# Fitting a nanobody to a charged, helical face of KHG/KDPG aldolase

This site on an actinomycete KHG/KDPG aldolase posed a familiar chemical problem: its helices mixed arginines and carboxylates with small patches of hydrocarbon. Covering such a surface means displacing water from polar groups, which then need new partners.

Target sequence: MPPAPAPSPDPLLTALRRHRLVAILRTRTEAPLLDVIRVLADAGVRIVEVTVPTPGSTGAIRTAAAELGPEVLVGAGTVTRAEEVTRTAEAGGRFIVCPHTDPALIGAARAAGLGSLPGAYTPTEALTAWRCSASAVKIFPASQLGPRYVADLAAPLPDLPVVPTGGVEVCDIAPYREAGATAVAVSSPLIGDALAGGSLAELHRRARRYVHAAEGAPV

Starting nanobody: QLQLVESGGGLVQPGGSLRLSCEASGFNVSDYSMYWYRQAPGKQRELVAFIIRGGIIDYADSVKGRFTISRDNAKNTVYLQMNSLRPEDTAIYYCVTRELTWDGSEDYWGKGTPVTVSS

The predicted pose of the binder on its target:
């Protein structure tokens, strides 16, 4: 049984436990990032990740962090280099998300005062990330693992906060919560075509469904 | 205390127009996100239109091009101009705002104003 980590002062873990939902913005083309973030926040989404390869991501993080204050955490995803951690902190972002477990990036995030959500596929990676003081562990890709994997992982590691990521739809939220997930992270099923000019009213409606499901409401 | 009072509903023939009003008290409409929702008999409530942070306005696909949301900050009032009305627009229309807190959010709903579109 791994030793219990000291209580985290990290706002990311607090927000994950409270709101149970992360929205991920990912696109390869110019997109109305800030408008999408505003609509998500208005619908009740409190944790927003913009991936580093997304054009304009740093500027969107800067503006969203300044505008949405402490009530909504904005961070960078697909972080793979230390300079991206620094750039996120300088923009006013509050956390980083990685596809992988890299103790150096977790350490860099901590040194910069940021939360971290490193990706893990195996118990060794998950425990390594947790022992490096990650805020929580992204279980990725969740589409290959499922809620049963999360439940199996929780049996020997009941205090490990996990966030299944990859292919998560609104109907998956309750099964993951029942399996012991702290939160889920969602991209395409929530975002739909909004980053490609799609309806913001439809985005708002979808986001309300995900927020309700994350709060435990029937879908 | 936040309060919303809708008015302007009624009976109208298909193709007609109505303007709904929502007078707000206890807050400034310029500082809050404002929504119109509707609920038809036997149906779930659905978002019709909003004006939110940054001045972003959008509409449900079913009403786009026919309905216009606007606000008058001096009167602390939000409007829904409904043109080219159809029987499918028959519903109780609600004005809604949402207050964000560190703890979550709270929704404030008006009592609703009924709109009936029929011959």
């Amino acid at each position: 049984m791994p030793p219990a980590p000291a209580p985290s002062p990290d706002p990311l873990l607090t927000a994950l436990r409270r709101h149970r939902l992360v929205a991920i913005l990912r696109t390869r083309t110019e997109a109305p990032l800030l408008d999408v973030i505003r609509v998500l926040a208005d619908a009740g989404v409190r944790i927003v990740e913009v991936t580093v390869p997304t054009p304009g991501s740093t500027g969107a993080i800067r503006t969203a962090a300044a505008e949405l204050g402490p009530e909504v955490l904005v961070g960078a995803g697909t972080v793979t280099r230390a300079e991206e951690v620094t750039r996120t902190a300088e923009a006013g972002g509050r956390f980083i998300v990685c596809p992988h477990t890299d103790p150096a990036l977790i350490g860099a995030a901590r040194a910069a005062g940021l939360g971290s959500l490193p990706g893990a596929y195996t118990p060794t990676e998950a425990l390594t990330a947790w022992r490096c003081s990650a805020s929580a562990v992204k279980i990725f890709p969740a589409s290959q693992l499922g809620p049963r994997y999360v439940a199996d992982l929780a049996a020997p590691l009941p205090d490990l906060p996990v966030v299944p990521t990859g292919g998560v739809e609104v109907c998956d939220i309750a099964p993951y919560r029942e399996a012991g997930a702290t939160a889920v992270a969602v991209s395409s099923p929530l975002i739909g075509d909004a980053l490609a000019g799609g309806s913001l009213a439809e985005l708002h409606r979808r986001a309300r469904r995900y927020v309700h499901a994350a709060e435990g409401a029937p879908v | 205390q936040l309060q919303l009072v809708e008015s302007g509903g009624g009976l109208v023939q298909p193709g007609g127009s109505l303007r709904l009003s929502c007078e707000a008290s206890g807050f400034n409409v310029s500082d809050y996100s404002m929504y119109w929702y509707r609920q038809a008999p036997g149906k779930q409530r659905e978002l019709v239109a909003f004006i939110i942070r940054g001045g972003i306005i959008d509409y449900a696909d079913s009403v786009k091009g026919r309905f216009t949301i606007s606000r008058d900050n001096a009167k602390n009032t939000v409007y829904l101009q409904m043109n080219s009305l159809r029987p499918e627009d028959t519903a109780i229309y609600y004005c809604v705002t949402r207050e964000l807190t560190w703890d979550g959010s709270e929704d404030y709903w008006g009592k609703g104003t009924p709109v009936t579109v029929s011959s």

All structures here were computer models, and the binding effects were predicted from them, not measured. Each step tested a substitution against the parent sequence, meaning the best design up to that point. Numbering runs sequentially along each chain and follows no antibody convention.

## 1. S105L

The predicted verdict on S105L was detrimental. In the parent sequence, CDR3 residue Ser105 only grazed the target's Arg46. Leucine may have been too bulky or greasy for this polar edge, but the variant could not be placed reliably, so the cause stayed uncertain. Serine was kept.

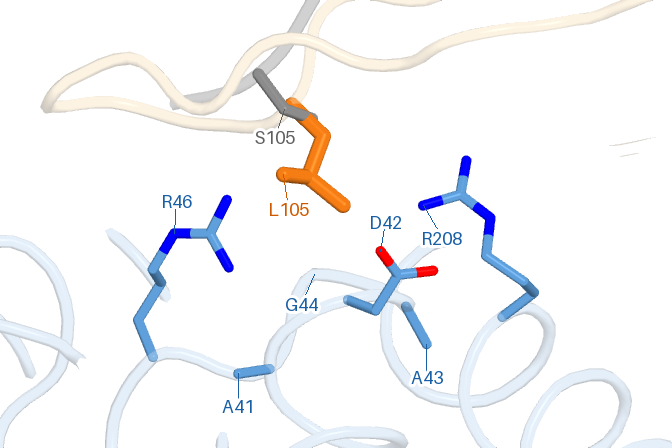
S105L laid onto the parent's pose near target Asp42 and Arg46, with the old side chain gray, the new one orange and target residues blue. Dashes in these pictures mark polar contacts in a single prediction; some don't hold up in repeat predictions, and the text doesn't count them.

## 2. F50Y

With F50Y, predicted binding went sharply downward. Phe50 in CDR2 had rested against target Leu200, Ala201 and His204. Tyrosine adds only a hydroxyl, which plausibly lacked room or a hydrogen-bond partner on this largely nonpolar patch. No dependable pose emerged to confirm that, and Phe50 stayed.

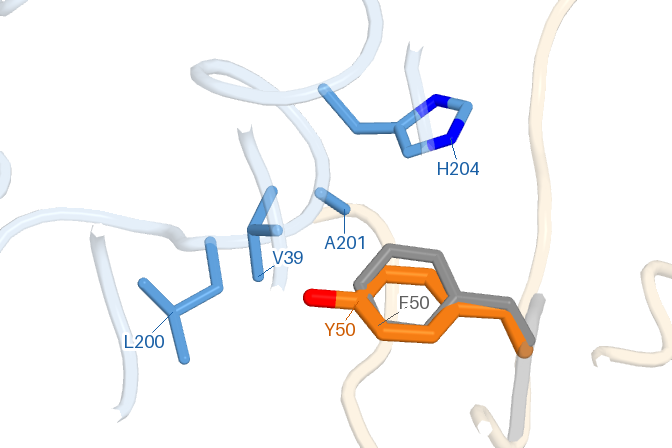
F50Y beside target Leu200, Ala201 and His204.

## 3. I56R

Scoring I56R suggested much poorer binding. Ile56 in CDR2 had packed against target Asp35 and Arg38. Arginine might have paired with the aspartate, but it also brought a long, positive side chain toward another arginine. With the variant's placement unresolved, repulsion and lost packing were only likely explanations. Isoleucine remained.

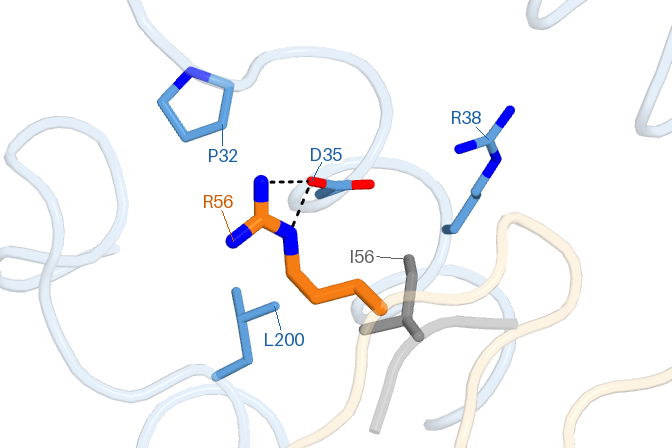
I56R with target Asp35 and Arg38.

## 4. D58N

The D58N variant was computed to be detrimental. Asp58 in CDR2 had hydrogen-bonded to target Ser199 and to the backbone of Leu200 and Ala201. Exposed NH groups at the start of a helix suit a carboxylate, and a neutral amide probably served them less well. The variant gave no trustworthy pose and was dropped.

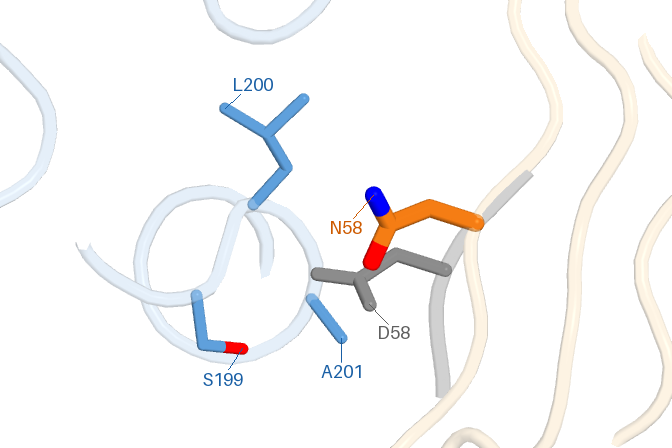
D58N at target Ser199, Leu200 and Ala201.

## 5. G54S

For G54S, the direction of predicted binding was upward. Gly54 in CDR2 had scarcely reached target Arg38, whereas serine packed against it. Elsewhere, binder Ile52 gained contact with Arg38 and binder Trp102 with Leu73, while binder Arg53 left Leu68.

A small side chain seemed to fill spare room beside the arginine, though the wider adjustments may also have helped. G54S entered the parent sequence.

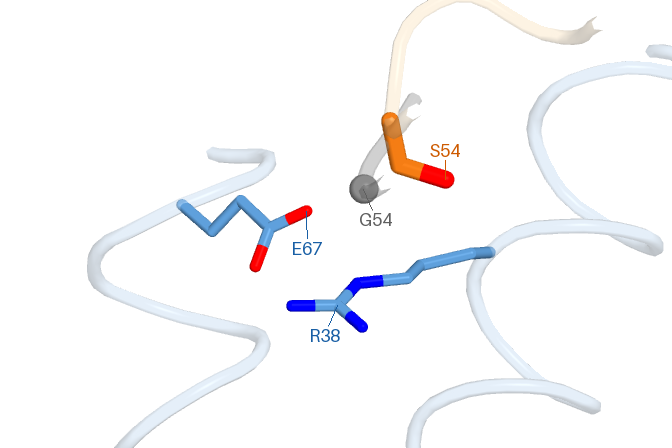
G54S near target Arg38 and Glu67.

## 6. I56Y

Scoring I56Y pointed to far poorer binding. In the updated parent sequence, Ile56 lay against target Asp35, Arg38 and Val39. A large, flat ring probably could not occupy the space used by a compact, branched chain, although no convincing complex was available to inspect. Ile56 was retained.

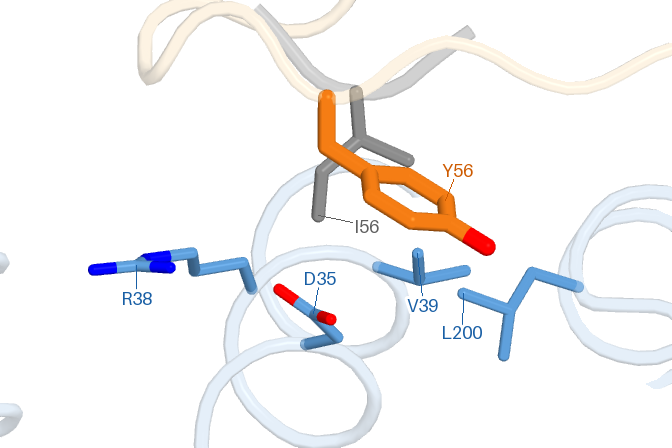
I56Y among target Asp35, Arg38 and Val39.

## 7. D58V

The modelled verdict on D58V was strongly detrimental. Asp58 had both packed against target Leu200 and Ala201 and hydrogen-bonded to their backbone. Valine offered hydrocarbon but no side-chain acceptor, which may explain why its setback was larger than that of asparagine. Its binding geometry remained uncertain, and aspartate stayed.

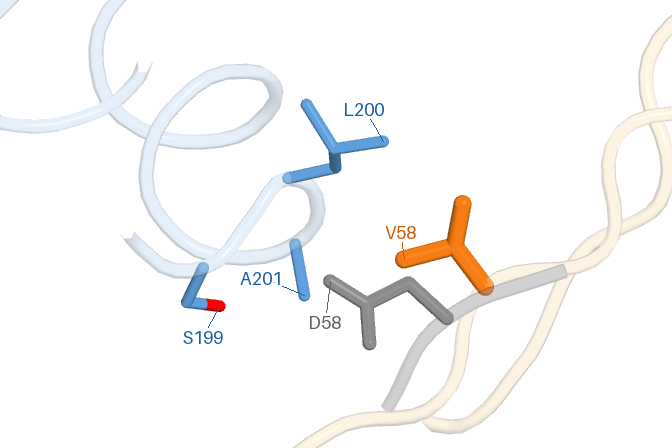
D58V beside target Ser199, Leu200 and Ala201.

## 8. L100Y

L100Y moved predicted binding in neither direction to any real extent. Leu100 in CDR3 had leaned on target Asp42, while tyrosine hydrogen-bonded to that residue's backbone and packed against Gly44.

Its loop neighbours gave up contacts, however. Thr101 lost its backbone hydrogen bond to target Arg46, and Trp102 lost both its packing against Ala15 and its backbone bond to His19. Gains and losses apparently cancelled, and the parent sequence kept leucine.

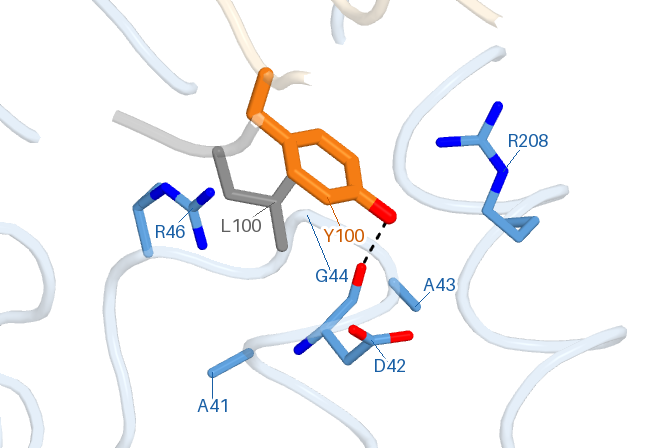
L100Y with target Asp42, Gly44 and Arg46.

## 9. G104S

Scoring G104S suggested much better binding. Gly104 in CDR3 had only brushed target Arg18 and Arg46, and serine merely brushed Arg18, so direct contacts did not explain the gain.

Nearby, binder Trp102 gained packing against target His19 and Arg46. Serine allows fewer backbone conformations than glycine, so one reasonable inference was that it steadied the loop in a shape that seated the tryptophan. G104S was carried forward alongside G54S.

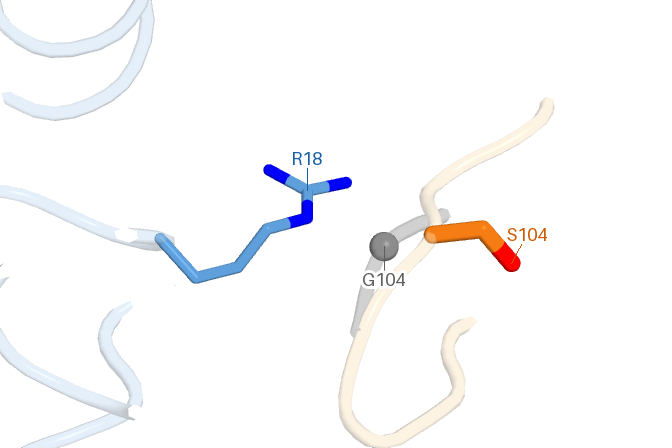
G104S near target Arg18.

## 10. F50I

The F50I variant was predicted to be essentially inconsequential. Phenylalanine had covered target Leu200, Ala201 and His204, whereas isoleucine reached only Ala201. Meanwhile, the backbones of binder Tyr59 and Asp61 gained hydrogen bonds to target Ser199 and Glu202, respectively, perhaps offsetting the lost packing. With no clear advantage, Phe50 stayed.

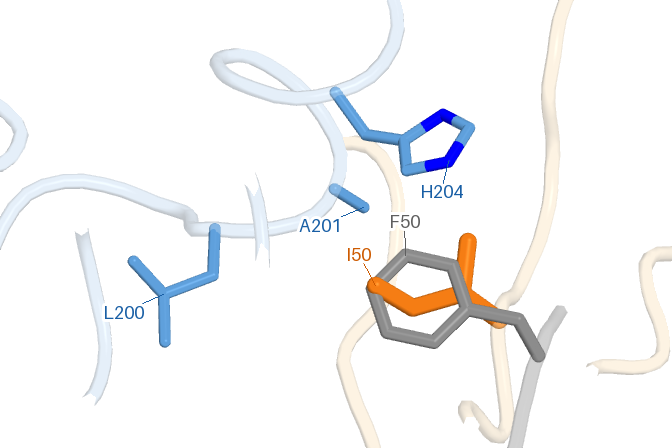
F50I against target Leu200, Ala201 and His204.

## 11. S104T

With S104T, predicted binding stayed about level. Threonine, like serine, made only glancing contact with target Arg18. This fitted the idea that replacing glycine mattered through loop shape, with an extra methyl group adding little. Ser104 remained in the parent sequence.

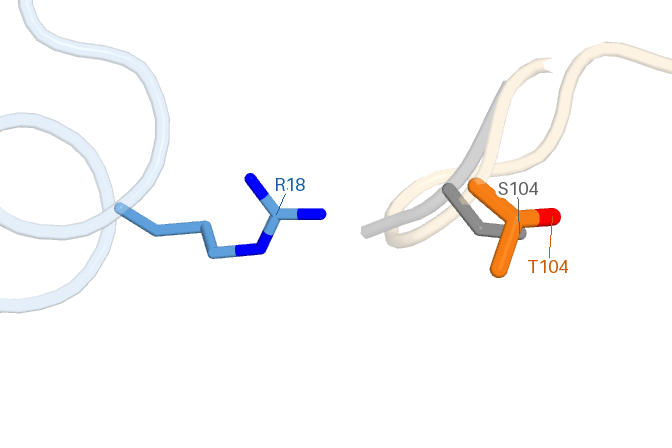
S104T beside target Arg18.

## 12. S54E

Scoring S54E suggested poorer binding. Glutamate still packed against target Arg38, as serine had, but it put a negative charge close to target Glu67. Binder Trp102 also lost its contact with Leu73. Repulsion and added length could both have contributed, and serine was kept.

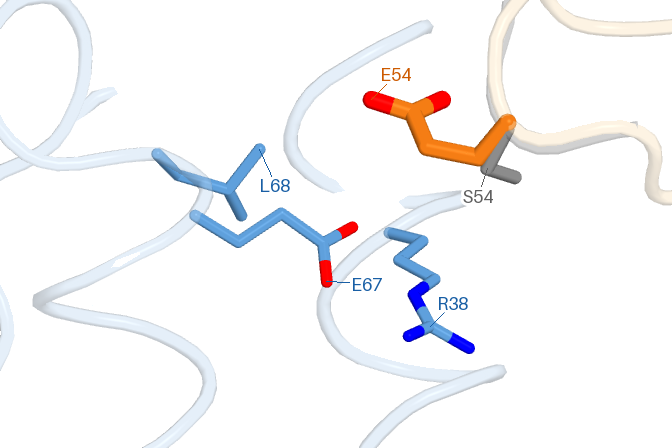
S54E with target Arg38, Glu67 and Leu68.

## 13. L100N

The computed verdict on L100N was beneficial. Leucine's packing against target Asp42 gave way to a hydrogen bond from asparagine to that residue's backbone. A small amide probably suited these polar surroundings better than hydrocarbon did. Tyrosine had also bonded to this backbone, but asparagine did so without costing its neighbours any contacts. L100N joined the parent sequence.

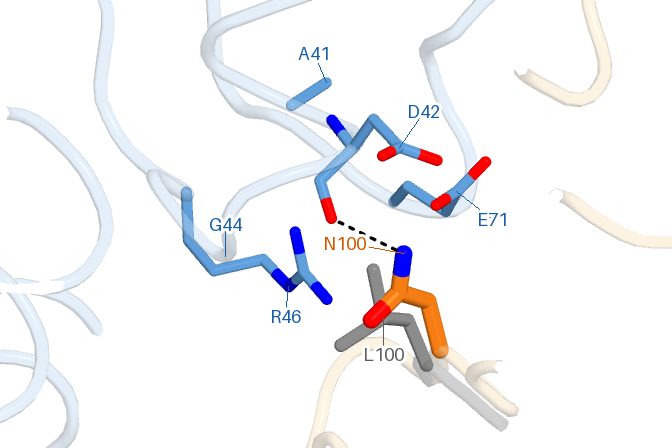
L100N near target Ala41, Asp42, Gly44 and Arg46.

## 14. I52L

I52L sent predicted binding downward. Ile52 in CDR2 had touched target Arg38, Val39 and Asp42. Leucine kept the latter two but lost Arg38, and binder Ser54 lost its packing against that arginine as well. Because the two side chains are isomers, the position of the branch seemed to be what mattered. Isoleucine was retained.

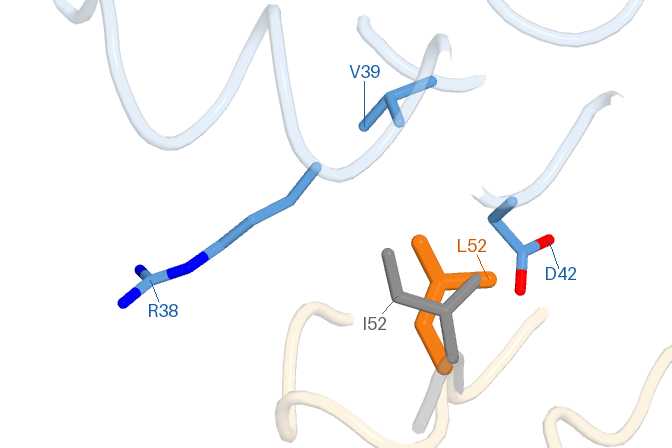
I52L against target Arg38, Val39 and Asp42.

## 15. N100Q

Scoring N100Q suggested roughly unchanged binding. Glutamine preserved the hydrogen bond to the backbone of target Asp42 and added one to Arg46. However, binder Trp102 lost its packing against Arg46, and framework residue Asp61 came close to the like-charged target Glu202. The extra bond apparently bought no net benefit, so Asn100 stayed.

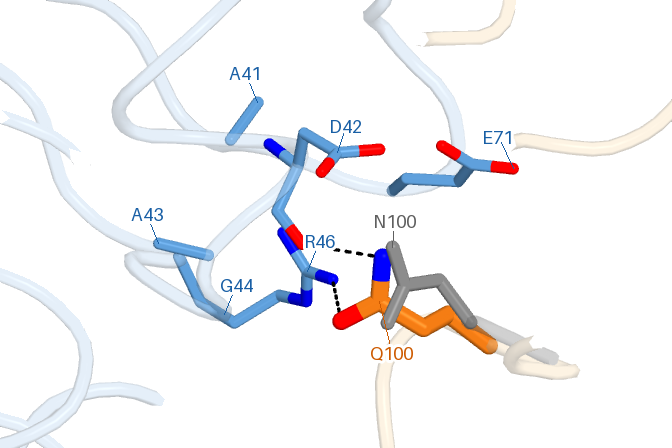
N100Q with target Asp42, Arg46 and Glu71.

## 16. I56V

The I56V variant came out as detrimental in the predictions. Isoleucine had spanned target Asp35, Arg38 and Val39, while valine, one carbon shorter, reached only Asp35. Taken with the arginine and tyrosine results, this implied a close requirement for both size and shape. The parent sequence kept Ile56.

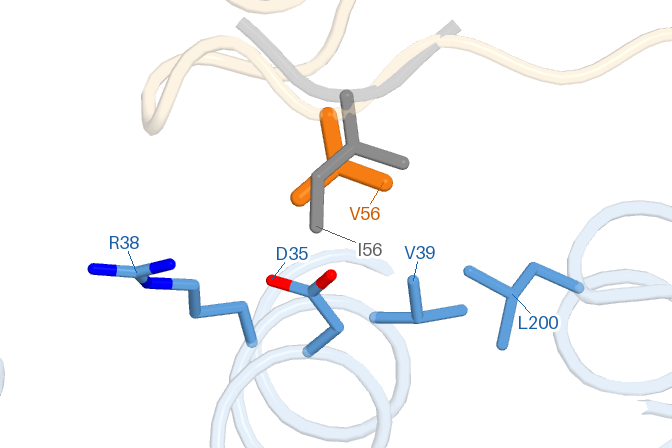
I56V beside target Asp35, Arg38 and Val39.

## 17. S54R

For S54R, the direction of modelled binding was downward. Arginine kept serine's contact with target Arg38 and added packing and a salt bridge with Glu67, so the contacts alone did not explain the loss.

Ordering and desolvating a long chain beside Arg38 may have cost more than the bridge returned. Since glutamate had also fared worse, small size looked more important here than either charge. Ser54 stayed.

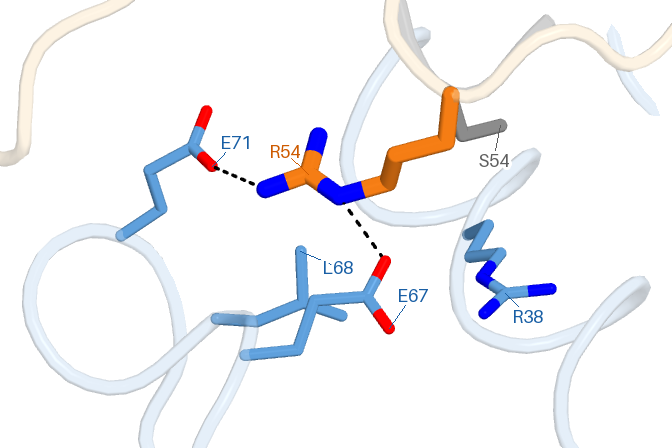
S54R among target Arg38, Glu67, Leu68 and Glu71.

## The final design and what this target wants

The best design was G54S/L100N/G104S. It had a confidently modelled interface and was predicted to bind far better than the starting nanobody.

Final sequence: QLQLVESGGGLVQPGGSLRLSCEASGFNVSDYSMYWYRQAPGKQRELVAFIIRSGIIDYADSVKGRFTISRDNAKNTVYLQMNSLRPEDTAIYYCVTRENTWDSSEDYWGKGTPVTVSS

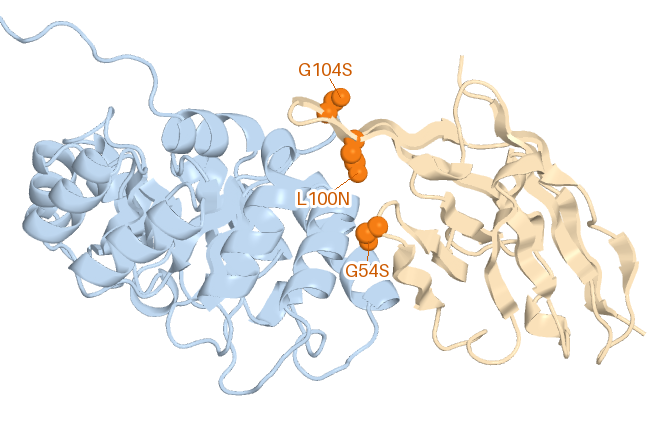
The whole final complex, with the target pale blue, the binder pale orange and the side chains of G54S/L100N/G104S as orange spheres.

In CDR2, the predictions favored a close fit to the target helix running from Asp35 to Asp42, with isoleucine at binder positions 52 and 56 and a small serine at 54. At target Leu200 and Ala201, they favored the carboxylate of binder Asp58 for the backbone and a nonpolar residue at 50, either phenylalanine or isoleucine.

In CDR3, they favored an amide at 100 to reach the backbone of target Asp42, and serine or threonine at 104, probably to support Trp102. That tryptophan lay against target Ala15, His19, Arg46 and Glu71 through Leu73. Binder Ser33 and Tyr35 also hydrogen-bonded to Asp42, while binder Arg53 and Asp107 formed salt bridges with Glu71 and Arg208, respectively. Like Trp102, these residues were never varied, so their importance was inferred from structure alone.

The predictions argued against tyrosine at binder position 50, leucine at 52 or 105, long charged chains at 54, larger or smaller residues at 56, and removing the carboxylate at 58. Overall, they favored compact side chains that met the local chemistry while leaving their neighbours well seated.